The target is the gp53-like domain-containing protein from Phascolarctobacterium faecium.

Target sequence: MLLQSVSKQWGIKTEPYGLVTFPISFQTCFGVITHFNSDPTNYAETSSVTNFSNTDFYVVFYFNNSGSNAAGSQVFWVAIGNS

Starting minibinder sequence: SNHINKIVKDITQKQLAEAVKNAKNLKEAAKGVFKLLKEKIGELTLEFLEEEDLPKGFKIAIYLVFDKNGELVAFFAIMQSKKGKLTVKLLPPN

Backbone model:
Amino acid sequence: MLLQSVSKQWGIKTEPYGLVTFPISFQTCFGVITHFNSDPTNYAETSSVTNFSNTDFYVVFYFNNSGSNAAGSQVFWVAIGNS
Amino acid sequence: SNHINKIVKDITQKQLAEAVKNAKNLKEAAKGVFKLLKEKIGELTLEFLEEEDLPKGFKIAIYLVFDKNGELVAFFAIMQSKKGKLTVKLLPPN
Repeated sequence: MLLQSVSKQWGIKTEPYGLVTFPISFQTCFGVITHFNSDPTNYAETSSVTNFSNTDFYVVFYFNNSGSNAAGSQVFWVAIGNS
Repeated sequence: SNHINKIVKDITQKQLAEAVKNAKNLKEAAKGVFKLLKEKIGELTLEFLEEEDLPKGFKIAIYLVFDKNGELVAFFAIMQSKKGKLTVKLLPPN
């Protein structure tokens, strides 16, 4: 079966954890990519999309060097699915 | 399928870094990732979806990968910092 209606949604989250609700629900969400939107001189961070659905996802980010939340940092996200 | 899904899930960040190590831009990096995917899976089609400018001078390009039957089997993002550093995130669909 050909996939003919691939769509994307994206945004910036300013909290290092929590729920992101998609502006428009997907019929099926195939997955979510997140990236820490930080200065390239920062230490590597750990990110996790711990749960996703057709309507939302949860994300958690930590700095690898301290295990602290990346408070004040931005998270870029992209969700891919169909509509 | 579960087989292709596992192949994509098993590709490591080291393998992705190697695939783009000589790339100078987003398009070259995407070709490197696609070559790696073809080596692991076989006949595939690459579709460019979008490129965006992000804060702090980052750029991102998003690609979809389809098998010979037109089924989505992977998607990936290439990010490039202001200084030119390339990073890749690759996922199978669920």

All structures and outcomes here are computed predictions, not laboratory measurements.

Round 1 makes the edits E50W and E52I in the binder's first strand. E50 forms a salt bridge with target K8, and E52 only grazes target W10. Predicted affinity is much higher, and both edits are kept. W50 lies against target K8, W10, F76 and V78, while I52 meets target W10 and F76. Covering this largely nonpolar patch probably helps, though the round cannot divide the credit between the edits.

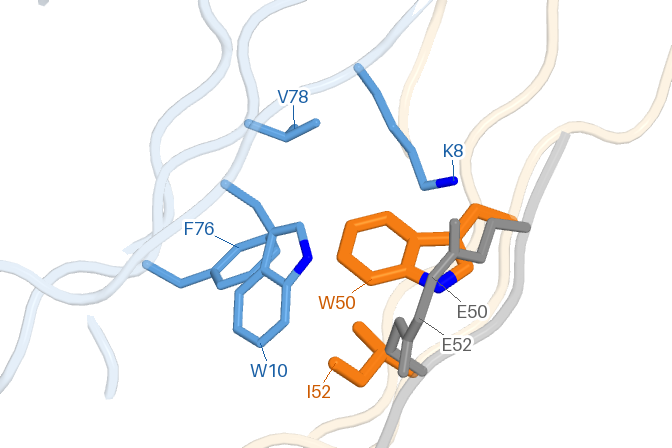
E50W and E52I with target K8, W10, F76 and V78, showing old side chains in gray, new ones in orange and target residues in blue. Only one of the repeated predictions is pictured each time, with dashes for its possible hydrogen bonds; the text follows the consensus of the predictions, so the two can differ.

Round 2 tries F75Y and M79N in the third strand. F75 sits among target F30, G31, I33 and I80, and M79 rests on target H35. Predicted affinity is about the same, so neither edit is kept. Y75 retains those neighbours except target F30, and the shorter N79 hardly reaches target H35. Binder I60 now meets that histidine, which may compensate.

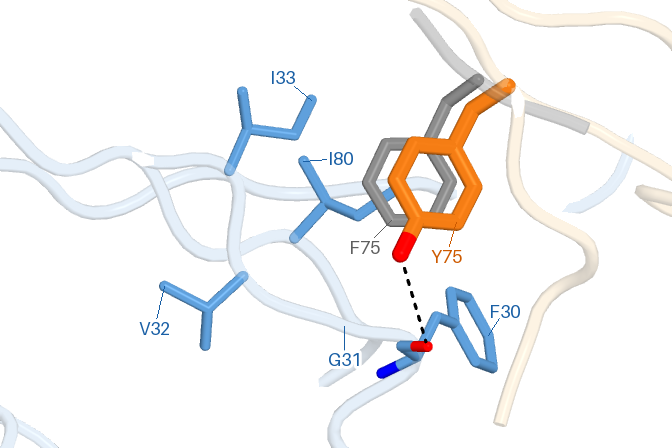
F75Y with target F30, G31, V32, I33 and I80.

Round 3 makes L91S in the fourth strand, where the leucine only brushes target V32 and I33. The edit is predicted to strengthen binding and joins the best design so far. S91 settles against target I33, and binder L64, F75 and K89 gain contacts with target I80, V32 and T34, respectively. A smaller side chain here seems to let the surrounding strands sit closer to the target.

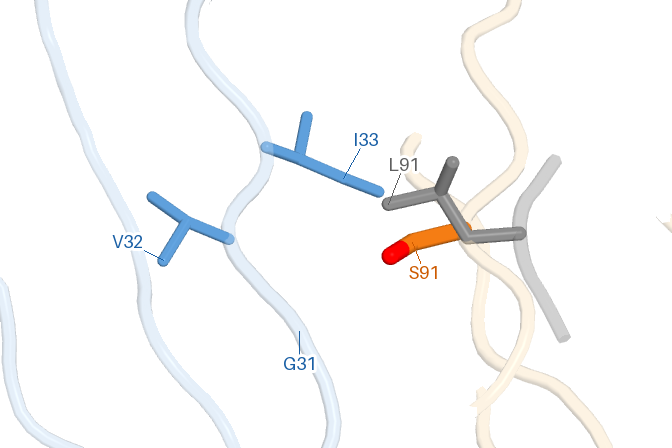
L91S with target G31, V32 and I33.

Round 4 pairs F66Y in the second strand with S91L. F66 touches target L3 and Q4, and S91 touches target I33. By the model, this variant is less likely to bind, and it is set aside. Y66 adds a hydrogen bond to the backbone of target Q4, but L91 makes little contact, and binder L64 and F75 lose their hold on target I80 and V32. Restoring leucine plausibly undoes the closer fit, and the tyrosine may also contribute.

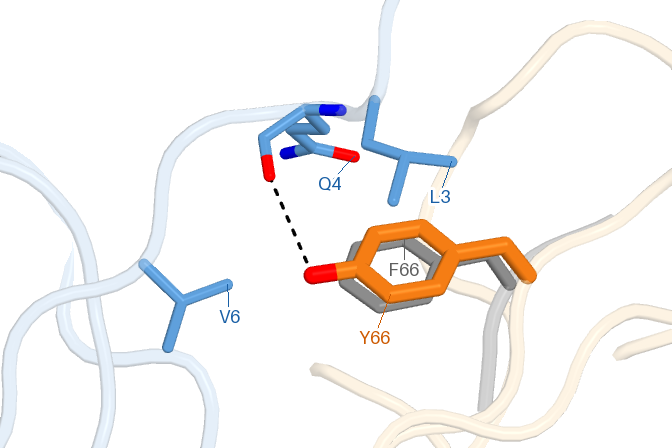
F66Y with target L3, Q4 and V6.

Round 5 combines I60V in the second strand with N94Q at the binder's C-terminus. I60 contacts target F76, while N94 touches target F52 and shares a backbone hydrogen bond with target F30. Predicted binding hardly changes, and the edits are not kept. V60 still reaches target F76, whereas Q94 loses the hydrogen bond and only skims target F52. The terminal contacts appear to matter little.

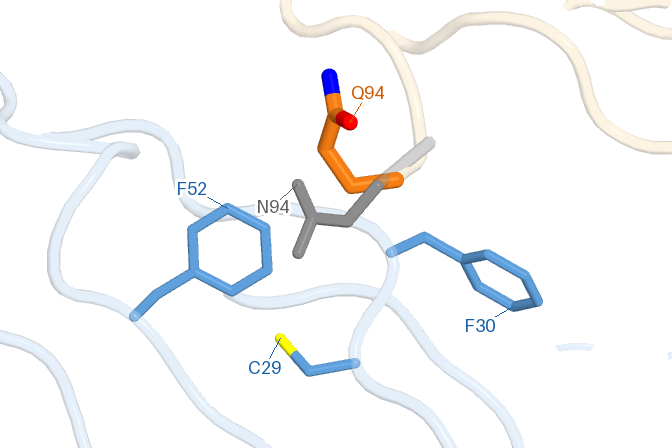
N94Q with target C29, F30 and F52.

Round 6 tests F66Y with N94M, replacing the ring beside target L3 and Q4 and the asparagine beside target F30 and F52. Predicted affinity is lower, so both are dropped. Y66 again bonds to the backbone of target Q4, M94 makes only faint contact, and binder L64 loses target I80. Since losing the terminal contacts is tolerated in round 5, the tyrosine is the likelier cause.

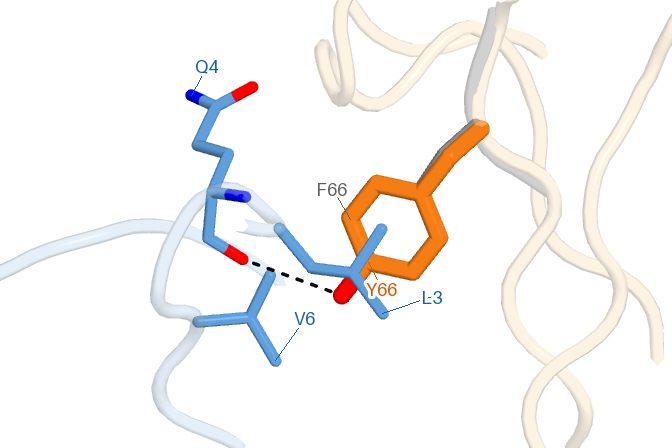
F66Y beside target L3, Q4 and V6.

Round 7 puts F66Y together with P92A. F66 lies on target L3 and Q4, and P92, in the binder's tail, grazes target F30. The pair is predicted to weaken binding and is discarded. A92 grazes the same residue, and Y66 forms its bond to target Q4, but binder L64, F75 and K89 lose interactions with target I80, V32 and S47. Every F66Y variant loses the L64 contact, so accommodating the hydroxyl may shift the binder, although the edit is not tested alone.

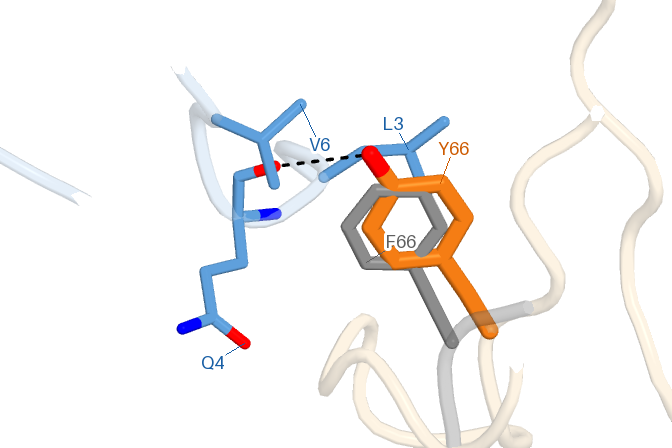
F66Y and target residues L3, Q4 and V6.

Round 8 makes F75W and K89Q. F75 contacts target G31, V32, I33 and I80. K89, in the fourth strand, lies along target I33 and T34 and hydrogen bonds to target T34 and S47. Predicted affinity is much lower, and neither edit is kept. W75 has the same neighbours, but Q89 loses the bonds to target S47, and binder L64, G70 and S91 lose interactions too. The bulkier ring may push the strands away, while the shorter, neutral glutamine cannot reproduce lysine's reach.

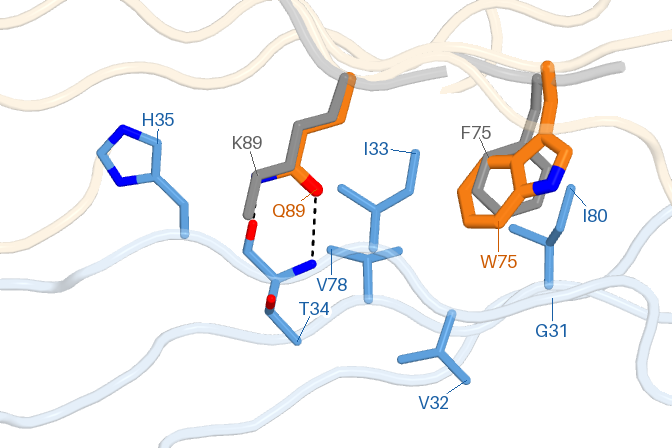
F75W and K89Q with target G31, V32, I33, T34, H35, V78 and I80.

Round 9 tests I60V alone, trimming a side chain that touches target F76. The variant is about as likely to bind, by the model, and I60 stays. Valine keeps the contact, with small rearrangements in the binder's tail, so isoleucine's extra carbon seems dispensable.

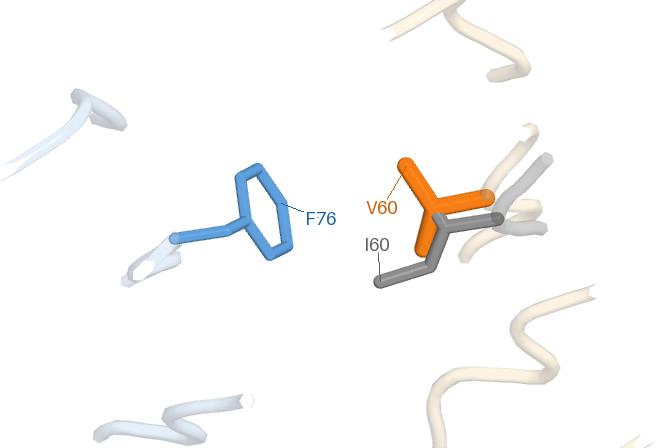
I60V with target F76.

Round 10 tries W50R, where the tryptophan covers target K8, W10 and F76. Predicted affinity is essentially unchanged, and the edit is not kept. R50 touches only target K8, placing like charges close together. That this costs so little suggests position 50 is permissive, and that I52 may account for much of the gain in round 1.

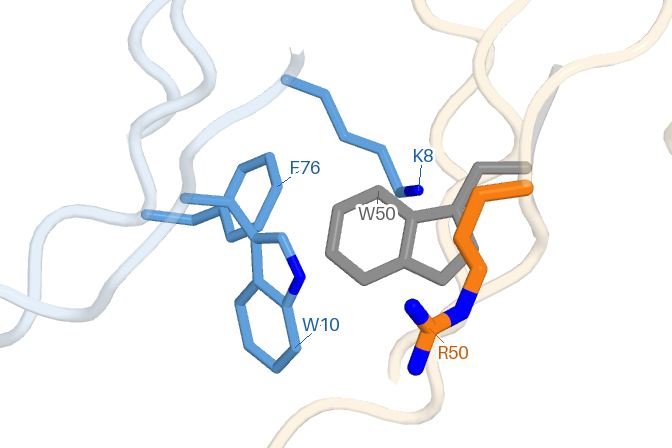
W50R with target K8, W10 and F76.

Round 11 combines W50E and N94Q. W50 lies over target K8, W10 and F76, and N94 meets target F30 and F52. The pair is predicted neither to boost nor to diminish binding, so the best design so far stands. E50 restores the salt bridge with target K8, Q94 has no lasting contact, and binder T87 and K89 pick up target H35. The salt bridge may offset the loss of aromatic contact.

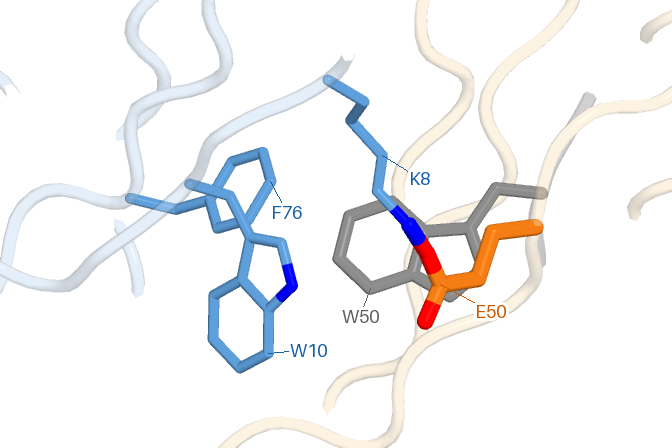
W50E with target K8, W10 and F76.

Round 12 makes L54Y in the first strand, where the leucine rests against target F76. Predicted affinity stays level, and L54 remains. The tyrosine instead contacts target I12 and N37, hydrogen bonding to the latter. This looks like an even exchange of one set of contacts for another.

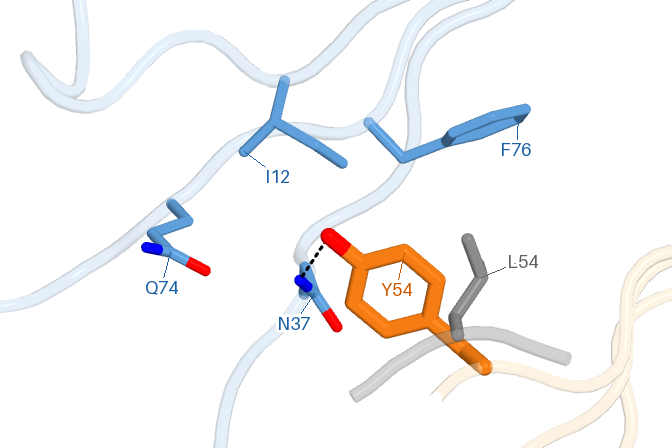
L54Y with target I12, N37, Q74 and F76.

Round 13 pairs W50E with M79Q. W50 touches target K8, W10 and F76, and M79 touches target H35. Together the edits are predicted to boost binding, and both are carried forward. E50 forms its salt bridge with target K8. Q79 stays against target H35 and adds a hydrogen bond to the backbone of target F36, while binder A77, T87 and K89 also engage the histidine. As W50E brings no gain in round 11, the glutamine is the likelier source, offering a polar tip at roughly methionine's length, but it is not tested alone.

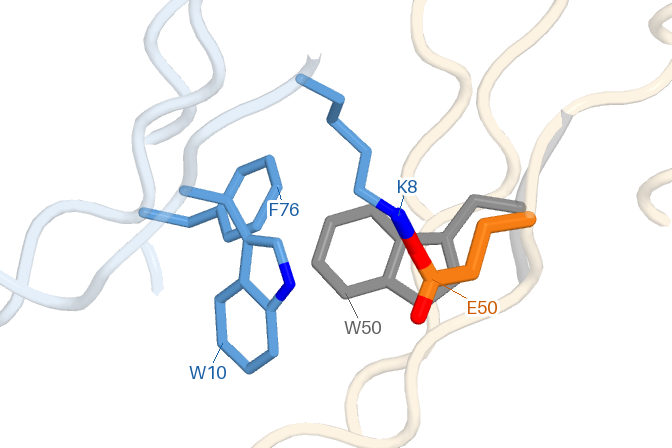
W50E beside target K8, W10 and F76.

Round 14 makes A74M and F75Y in the third strand. A74 brushes target F30, and F75 nestles among target F30, G31, V32, I33 and I80. By the model, the variant is far less likely to bind, and it is dropped. M74 finds no stable partner. Y75 hydrogen bonds to the backbone of target G31, V32 and V78, yet binder L64 loses target I80, and binder F66 and G70 lose target Q4. F75Y is tolerated in round 2, so the larger methionine, or the combination in this setting, may be what disturbs the fit.

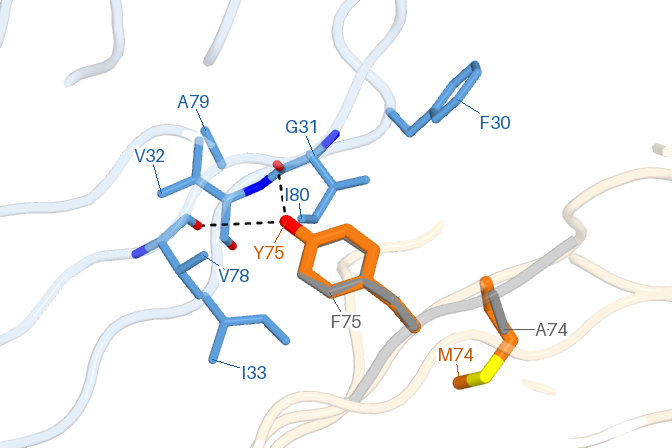
F75Y and A74M with target F30, G31, V32, I33, V78, A79 and I80.

Round 15 tries I52G and Q79N. I52 lies against target W10 and F76, while Q79 touches target H35 and bonds to the backbone of target F36. These edits are predicted to diminish binding sharply and are not kept. G52 has no lasting contact, and N79 hydrogen bonds to target H35 instead of F36. Glycine probably uncovers the aromatic patch and loosens the strand, and asparagine's shorter reach may add to the loss.

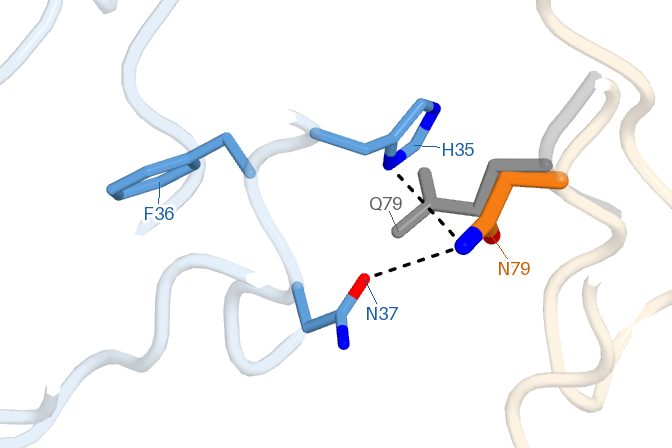
Q79N with target H35, F36 and N37.

Round 16 makes L90F in the fourth strand, at a leucine that only skims target I33. Predicted affinity is far lower, so L90 stays. F90 makes no consistent contact with the target. Other contacts shift both ways, with binder I52 losing target W10 and binder A77 losing its bond to target H35. The local contacts do not explain so large a drop; the ring may disrupt the binder's own packing.

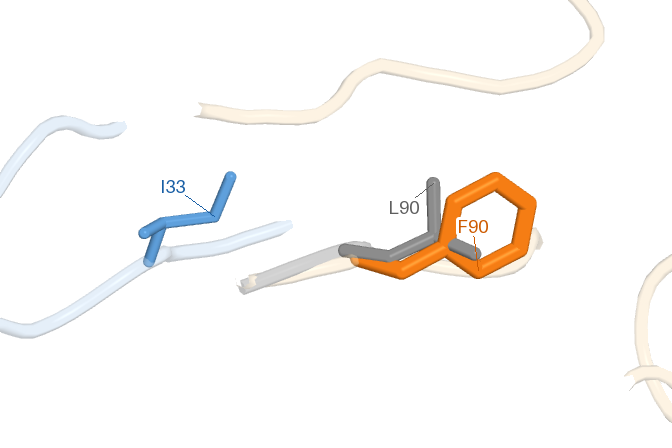
L90F with target I33.

Round 17 combines F58S in the second strand with K89Q. F58 rests on target N37 and S38. K89 lies along target I33 and H35 and hydrogen bonds to target T46 and the backbone of target T34. The pair is predicted to weaken binding and is set aside. S58 scarcely reaches target N37, and Q89 stays against target I33 and H35 but lacks the hydrogen bonds. Losing the ring, the lysine's bonds or both could account for the result.

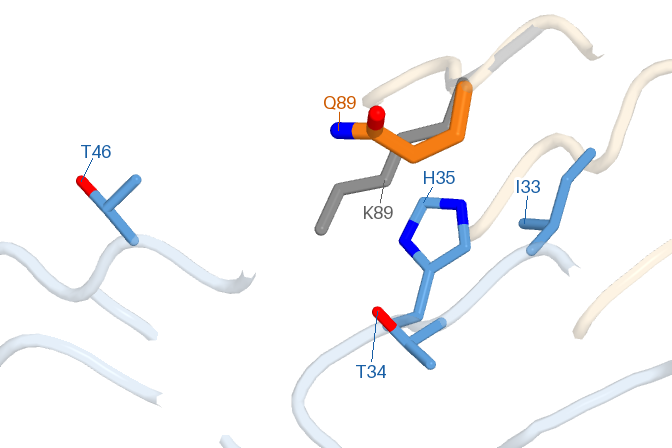
K89Q with target I33, T34, H35 and T46.

The best design overall comes from round 13. It differs from the start by E52I, M79Q and L91S, with position 50 back at glutamate. Its predicted affinity is much higher than that of the start, and its interface is modelled with confidence.

Final sequence: SNHINKIVKDITQKQLAEAVKNAKNLKEAAKGVFKLLKEKIGELTLEFLEEIDLPKGFKIAIYLVFDKNGELVAFFAIQQSKKGKLTVKLSPPN

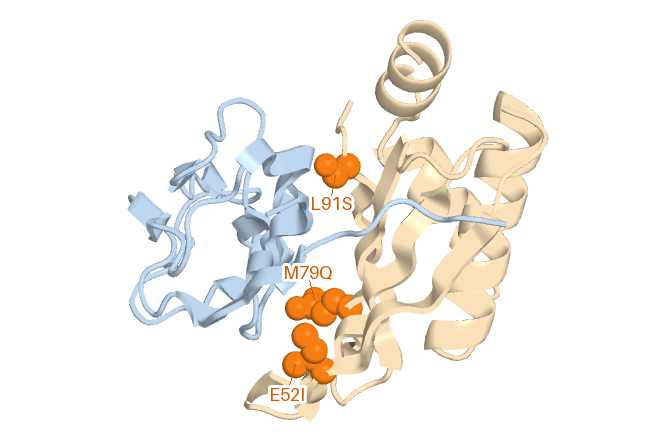
The final complex, with the target in pale blue, the binder in pale orange and side chains that differ from the start as orange spheres.

Against this target, the predictions favor a binder whose strands lay nonpolar side chains over the target's strands. Binder I52, L54 and I60 cover the region around target W10 and F76, and binder I62 and L64 meet target V78, V6 and I80. Phenylalanine suits binder position 66, beside target L3 and Q4, and position 75, over target F30 to I33. A small residue at binder position 91 appears to let these surfaces close together.

Around target T34 to F36, the favored binder side chains are long, with polar tips that reach the backbone: glutamine at 79 and lysine at 89, with binder F58 covering the adjoining target loop. The binder has more freedom at 50 (glutamate, tryptophan or arginine), 54 (leucine or tyrosine), 60 (isoleucine or valine) and 94 (asparagine or glutamine).

The predictions disfavor phenylalanine at binder position 90 and leucine at 91. They also disfavor variants carrying I52G, F58S, F66Y, A74M, F75W or K89Q, although each of these appears only alongside another edit. An added hydrogen bond is not enough to raise predicted affinity when the surrounding nonpolar contacts come apart.